Engineer: The target is a bacterial acyl carrier protein, with this sequence: MNDNEVIALIKEALDEVAPGKSAEVTLANMDMKIRDLAIDSVVTMEMVGVIEERLNTTFPDEDLAQVSKLSDLAKLIRSAS

The starting antibody Fv, numbered sequentially along each chain, is: VH: QVQLVQSGAEVKKPGSSVKVSCKASGGTLRLGVLSWVRQAPGQGLEWMGWIKQVAGKTNYAQKFQGRVIITADESSNTAYMELNSLKSEDTAVYYCAKNKLLRDGGRSGGRVNVFDIWGQGTMVTVSS VL: DIVLTQTPLSLPVSLGDQASISCRSSQSLVDSKGNTLLHWYLQKPGQSPKLLIYKVSERFSGVPDRFSGSGSGTDFTLKISRVEAEDLGVYFCSQINSSNRATFGAGTKLELK

A model of the two together, with the target as the first chain:
């Protein structure tokens, strides 16, 4: 997946679980920490679940534990897709 | 809702090949997994393989390895299954089926892979 | 690959009967998180298969509550409390593993006596 496709997937998942937050996800701010989206850990894991559903994959918990920035999530999406 | 429409029935001779198409509407085949499953007359279901279009990956059942080729065309939102060196026992209805990962809430809930949406099936008859 | 064995292969019933179909797996279907990955499909005459029950006992959307699933590990059962005409067809148990490789039982044909 290219950068624009990865961003589109993240934005789509975020729109499903936290409408109004996806505007902050851009190619220019991929170093942004996911917690700075002001969503709690339950909503964050729901967002990850939507991504997993779309990719038809399950991310290992140990790999998810290493995800703090949008760029970390993007890297995980590419490795699993 | 995604819908899958397959190409029409085919009659083939032993030793030939068949290529069945599966066109999606209402969603893309680019993400996720699309499988091919066949059913011989009066018999059960037999998984043949899958394609992950974005990853450029396929996975085939051992029985079909070397005879089956699963491809996809992004521009037409269509997947294809080609089965080579046809034999009479390849007479079957061939289905495309979209895999879906069901979630019971969050990541901690039960997540299971199922076949959610099926094409209508394509009858392929192999006769001498 | 995992082998799923269904019994019976044919189940003649009268409308209103209770029906019970068994599926046995050659190995445990419990994943590393404790989920049991056994599913049931119904194929009505002339139709494609449709998901009925997933994860042993969870009814898919729109499935009537007369359908119930149970079991653990390797032994699973599908029950229909009162068979209706629209329930006739072939029932398949199925599993899909973490590599998206699938297997199916041979099927149980639910048919009128």
């Amino acid at each position: 997946m290219n950068d624009n496709e990865v961003i589109a997937l993240i934005k789509e998942a975020l729109d499903e679980v936290a409408p109004g937050k996806s505007a902050e996800v851009t190619l220019a701010n991929m170093d942004m920490k996911i917690r700075d989206l002001a969503i709690d850990s339950v909503v964050t894991m729901e967002m990850v679940g939507v991504i997993e559903e779309r990719l038809n994959t399950t991310f290992p918990d140990e790999d998810l534990a290493q995800v703090s920035k949008l760029s970390d999530l993007a890297k995980l999406i590419r490795s699993a897709s | 809702q995604v819908q899958l429409v397959q190409s029409g029935a085919e009659v083939k001779k032993p030793g030939s090949s068949v290529k069945v198409s599966c066109k999606a509407s209402g969603g893309t085949l680019r993400l996720g997994v699309l499988s091919w499953v066949r059913q011989a007359p009066g018999q059960g279901l037999e998984w043949m393989g899958w394609i992950k279009q974005v990853a450029g990956k396929t996975n085939y059942a051992q029985k079909f390895q070397g005879r089956v080729i699963i491809t996809a065309d992004e521009s037409s939102n269509t997947a294809y299954m080609e089965l080579n060196s046809l034999k009479s026992e390849d007479t079957a209805v061939y289905y495309c089926a979209k895999n879906k990962l069901l979630r019971d809430g969050g990541r901690s809930g039960g997540r299971v892979n199922v076949f959610d949406i099926w094409g209508q099936g394509t009858m392929v008859t192999v006769s001498s | 690959d995992i082998v799923l064995t269904q019994t019976p292969l044919s189940l003649p019933v009268s409308l209103g009967d209770q029906a019970s179909i068994s599926c046995r797996s050659s190995q445990s279907l419990v994943d590393s998180k404790g989920n049991t990955l056994l599913h049931w499909y119904l194929q009505k005459p002339g139709q494609s298969p449709k998901l009925l029950i997933y994860k042993v006992s969870e009814r898919f959307s729109g499935v009537p509550d007369r359908f119930s699933g149970s079991g653990s590990g390797t032994d699973f059962t599908l029950k229909i409390s009162r068979v209706e005409a629209e329930d006739l067809g072939v029932y398949f148990c199925s599993q899909i593993n973490s590599s998206n490789r699938a297997t199916f039982g041979a099927g149980t044909k639910l048919e009128l006596k």

Analyst: All structures and binding effects here are model predictions, and experiments might show something different.

Engineer: The first round combines heavy-chain G32E and R107P with light-chain K33L. G32 makes a backbone hydrogen bond with target R54, R107 lies along the helical face and pairs with target E52 and D61, and K33 also pairs with D61. What happens?

Analyst: The variant is expected to be a far weaker binder, and it cannot be placed reliably. Removing positive charges and adding a negative one may suit this acidic target poorly, but no mutation can be singled out.

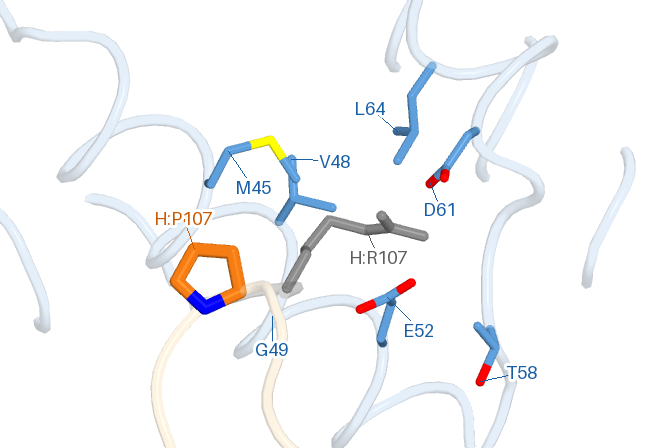
Heavy-chain R107P near target M45, E52 and D61, with the old side chain gray, the new one orange and target residues blue. The close-ups each come from a single predicted structure, whose polar contacts are dashed; some don't hold up in repeat predictions, and the text doesn't count them.

Engineer: What about heavy-chain R111A, in CDR-H3? The arginine rests against target T58.

Analyst: It comes out ahead in the prediction and becomes the parent sequence. Alanine only grazes T58, while heavy-chain V33 and K98 gain hydrogen bonds to target N56 and heavy-chain N113 loses its own. Shedding bulk may let the loops settle differently.

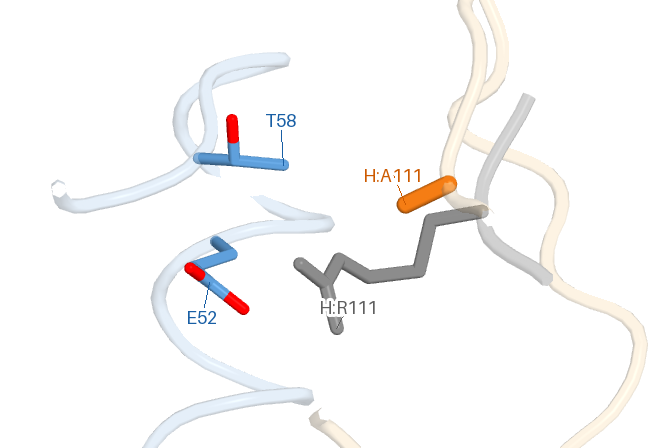
Heavy-chain R111A beside target E52 and T58.

Engineer: Heavy-chain L101 sits against target E52, E53 and T58. How does L101I fare?

Analyst: It is expected to hurt. Isoleucine touches target N56 and T57 instead, and the V33 and K98 bonds to N56 disappear. Branching next to the backbone probably fits this spot less well.

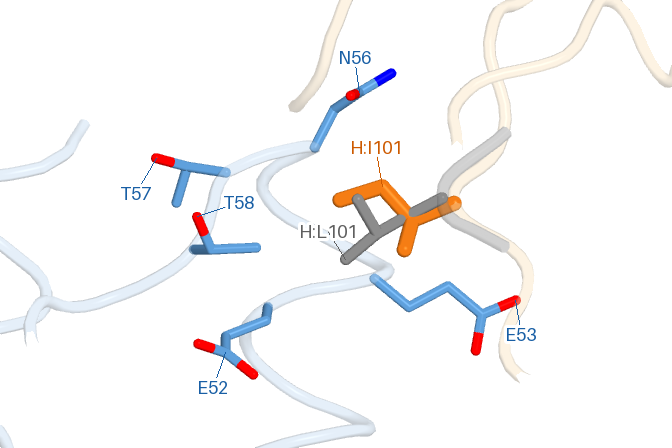
Heavy-chain L101I among target E52, E53, N56, T57 and T58.

Engineer: And heavy-chain L101D, replacing that same leucine?

Analyst: Predicted binding falls sharply, with no dependable arrangement of the complex. Aspartate would put a negative charge beside target E52 and E53, so repulsion is a likely cause.

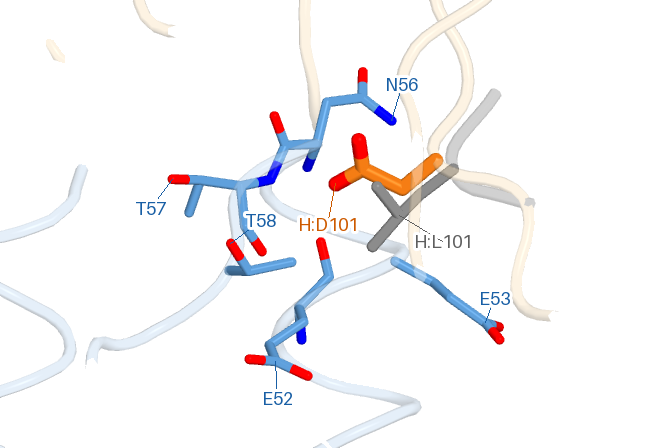
Heavy-chain L101D, laid onto the earlier design's pose, near target E52, E53 and T58.

Engineer: Next come heavy-chain L31F, G32K and N99H. L31 touches target M1 and R54, G32 bonds to the R54 backbone, and N99 leans on target N56.

Analyst: Together they come out far behind in the prediction, and the binding position is uncertain. Lysine might crowd the close backbone approach at 32, though any of the three could be responsible.

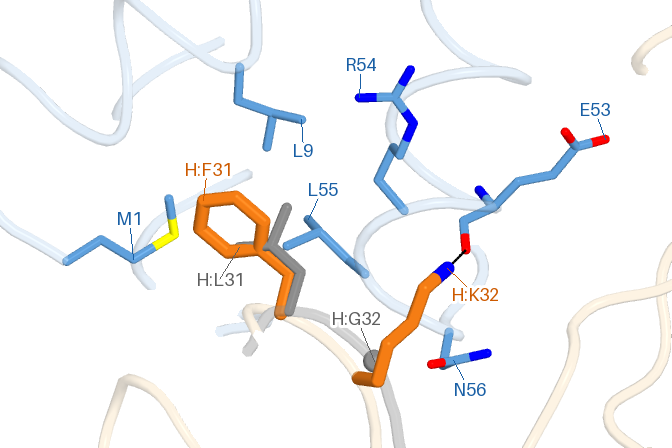
Heavy-chain L31F and G32K near target M1, L9, R54 and N56.

Engineer: What does heavy-chain L31A do alone, given the leucine's contact with target M1 and R54?

Analyst: It is predicted to diminish binding greatly, leaving no clear docking position. Alanine is presumably too small to cover that patch, which suggests this CDR-H1 position needs nonpolar bulk.

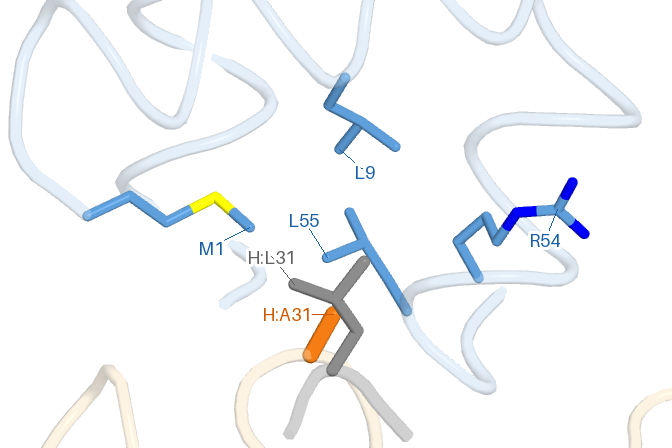
Heavy-chain L31A near target M1, L9 and R54.

Engineer: In CDR-H2, heavy-chain K57 just brushes the target's terminal S81. How about K57N?

Analyst: The model expects a weaker binder. Asparagine also only brushes S81, and heavy-chain K52 gains a bond to the target's A80 backbone, so the contacts don't explain the drop.

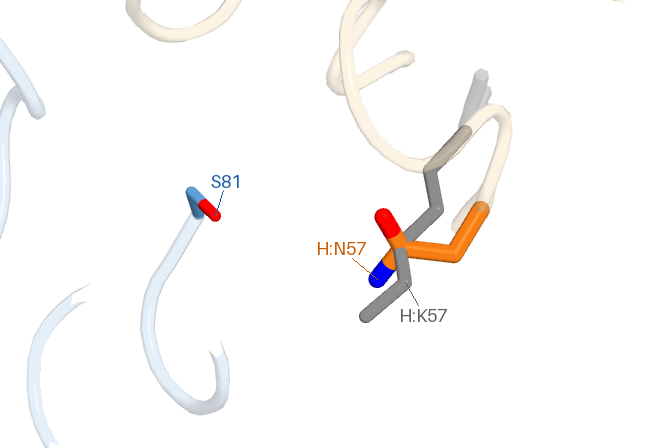
Heavy-chain K57N beside target S81.

Engineer: Then heavy-chain R107L. The arginine touches target M45 and V48, forms salt bridges with E52 and D61, and bonds to the F59 backbone.

Analyst: Predicted binding is about unchanged, and the parent sequence stays. Leucine lies against target V42 and M45, where nonpolar contact may make up for the lost polar bonds.

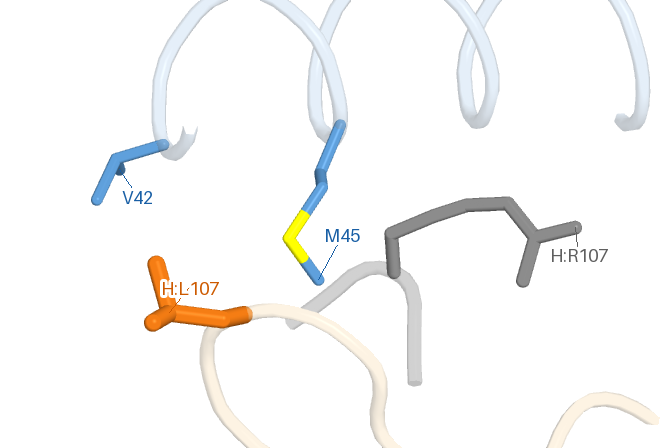
Heavy-chain R107L near target V42 and M45, with the old binder laid onto the new pose.

Engineer: What about heavy-chain L31W, N99L and L101M together? The old residues meet target M1 and R54 at 31, N56 at 99, and E52, E53 and T58 at 101.

Analyst: This set is predicted to boost binding and becomes the parent sequence. Tryptophan extends across target E5, L9 and E12, hydrogen bonding to E12. L99 makes a backbone bond to target N56, and methionine keeps the leucine's partners while adding N56 and T57. A broad ring and a flexible, unbranched chain plausibly cover more surface, but their separate contributions are unknown.

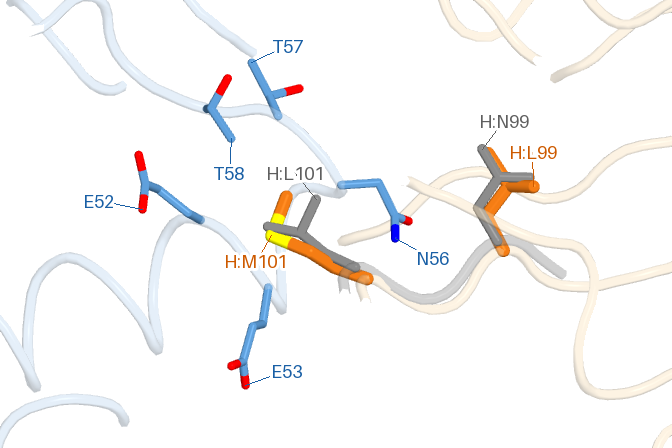
Heavy-chain L101M and N99L near target E52, E53, N56, T57 and T58.

Engineer: Heavy-chain G32 still has its backbone bond with target R54. What does G32F do?

Analyst: It is expected to hurt badly. Phenylalanine finds no lasting contact, and neighboring V33 loses its backbone bond to target N56. A side chain here probably keeps the two backbones apart.

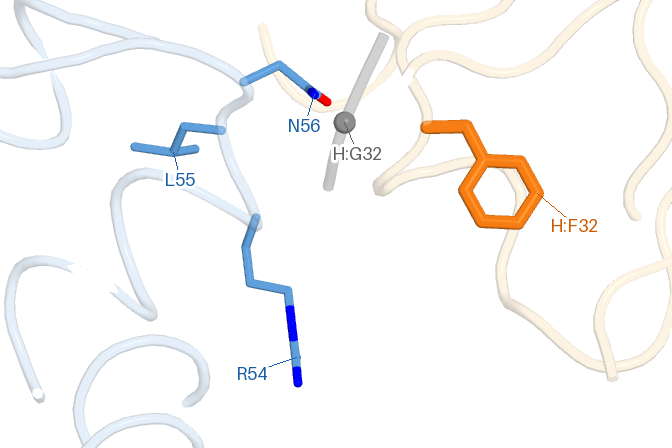
Heavy-chain G32F near target R54, L55 and N56.

Engineer: Now heavy-chain R103H and R107F with light-chain N100H. In the parent sequence, R103 pairs with target E52, R107 touches M45, and N100 bonds to the N56 backbone.

Analyst: The combination comes out behind in the prediction. H103 rests on target E53, F107 on E46, and H100 keeps the backbone bond. Salt bridges vanish at 103 and between heavy-chain R30 and target E5, which may contribute, though no mutation is isolated.

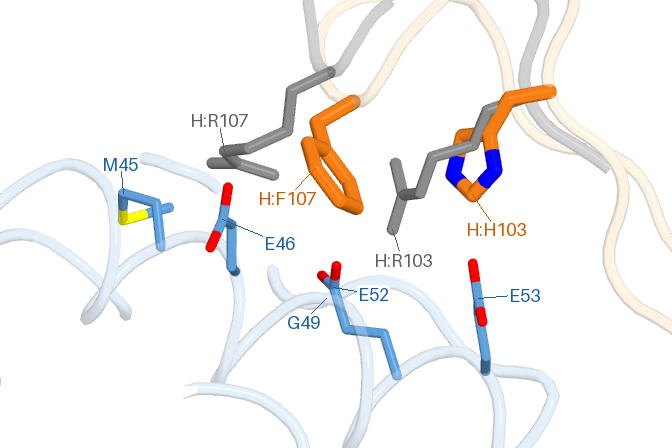
Heavy-chain R107F and R103H near target M45, E46, E52 and E53.

Engineer: Heavy-chain A55 nestles against target S81. How does A55T do?

Analyst: That variant is expected to be a stronger binder and takes over as the parent sequence. Threonine keeps the S81 contact, heavy-chain K52 shifts its bond from target T57 to the A80 backbone, and the R30 salt bridge is lost. A slightly larger residue may fit the target's tail better, but the contacts give no clear explanation.

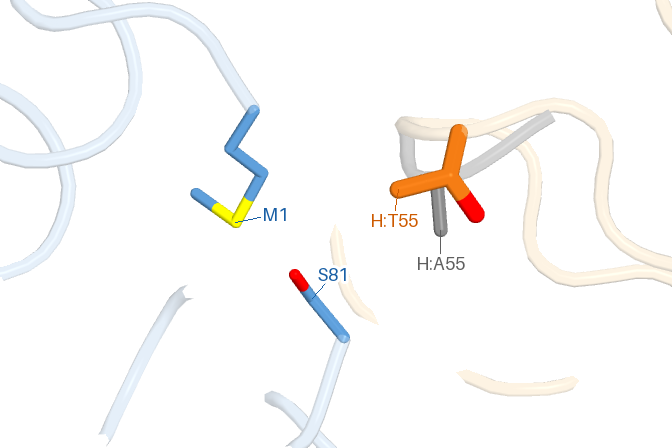
Heavy-chain A55T near target M1 and S81.

Engineer: And heavy-chain K52G? That lysine bonds to the target's A80 backbone and touches S81.

Analyst: Expected binding drops steeply, and the model cannot settle on a complex. Glycine cannot reach the target's tail, and it may also loosen CDR-H2.

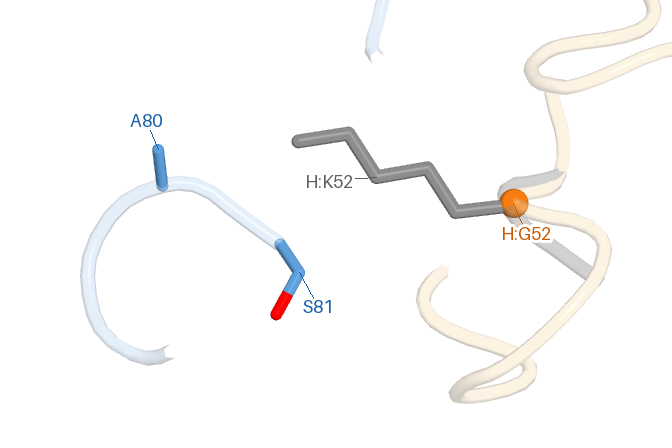
Heavy-chain K52G, laid onto the earlier design's pose, near target A80 and S81.

Engineer: Next are heavy-chain K57L, K100L and M101Q. K57 bonds to the target's S81 backbone, K100 grazes N56, and M101 spans E52, E53 and N56 through T58.

Analyst: They come out far behind in the prediction. L57 has no persistent contact, L100 only skims target E53, and Q101 retains just E53. Lost positive charge and reduced coverage at 101 could both matter.

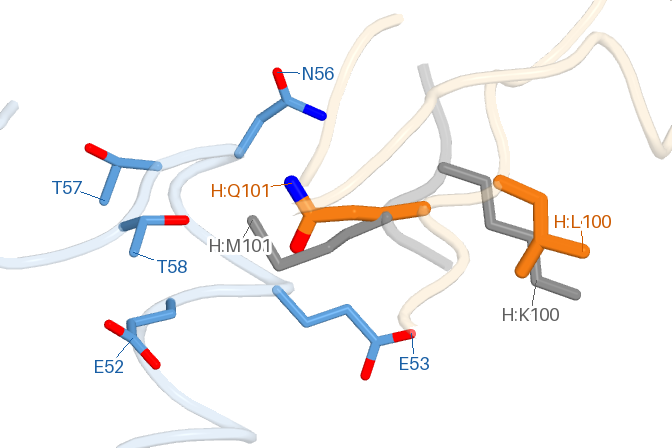
Heavy-chain M101Q and K100L near target E52, E53, N56 and T58.

Engineer: What about heavy-chain R107Q and N113S with light-chain N100S? R107 touches target M45 and pairs with E52 and D61, while both asparagines hydrogen bond to target N56.

Analyst: This is predicted to diminish binding severely. Glutamine has no stable contact, both serines bond to N56 but miss its backbone, and heavy-chain W31 loses target E5, A8 and E12. Since leucine was tolerated at 107, the lost salt bridges alone may not explain it.

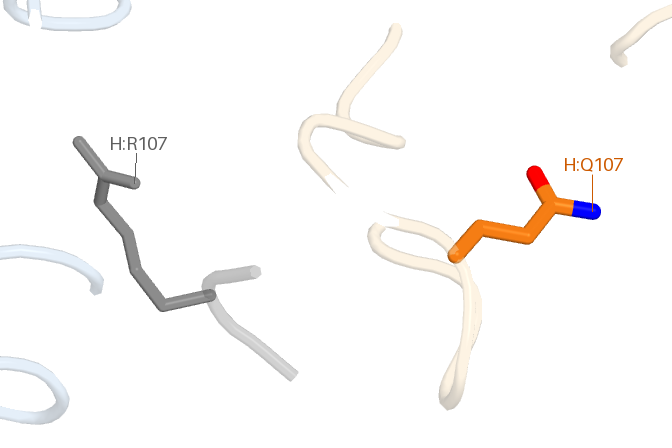
Heavy-chain R107Q, with the old binder laid onto the new pose and no target residue close enough to draw.

Engineer: And heavy-chain G32Q, replacing the glycine bonded to the target's R54 backbone?

Analyst: A much weaker binder is expected. Glutamine only skims target E53, R54 and N56, and the backbone bond is gone. As with phenylalanine, the likely trouble is lack of room.

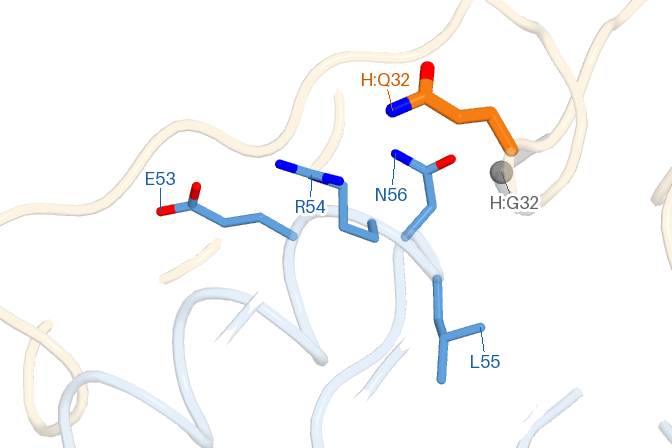
Heavy-chain G32Q near target E53, R54, L55 and N56.

Engineer: Which design is best overall?

Analyst: The one carrying heavy-chain L31W, A55T, N99L, L101M and R111A. It comes out far ahead of the start in the prediction, with a confidently modelled interface: VH: QVQLVQSGAEVKKPGSSVKVSCKASGGTLRWGVLSWVRQAPGQGLEWMGWIKQVTGKTNYAQKFQGRVIITADESSNTAYMELNSLKSEDTAVYYCAKLKMLRDGGRSGGAVNVFDIWGQGTMVTVSS VL: DIVLTQTPLSLPVSLGDQASISCRSSQSLVDSKGNTLLHWYLQKPGQSPKLLIYKVSERFSGVPDRFSGSGSGTDFTLKISRVEAEDLGVYFCSQINSSNRATFGAGTKLELK

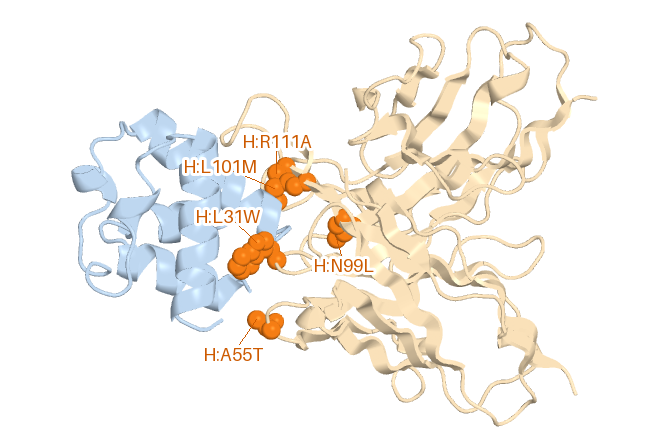
The whole final complex, with the target pale blue, the binder pale orange and side chains that differ from the start as orange spheres.

Engineer: So what does this target want from a binder?

Analyst: The predictions favor a large nonpolar residue at heavy-chain 31, with tryptophan covering target M1 through E12, and glycine at 32 for backbone pairing with target R54. Target N56 gathers hydrogen bonds from heavy-chain V33, L99 and N113 and light-chain N100. Methionine or leucine suits heavy-chain 101, and alanine beats arginine at 111. Heavy-chain K52, T55 and K57 hold the target's tail, while R103 and R107 meet the acidic patch around target E52, although leucine did about as well at 107.

They disfavor bulky side chains at heavy-chain 32, shrinking 31 or 52, asparagine at 57, and isoleucine or a negative charge at 101.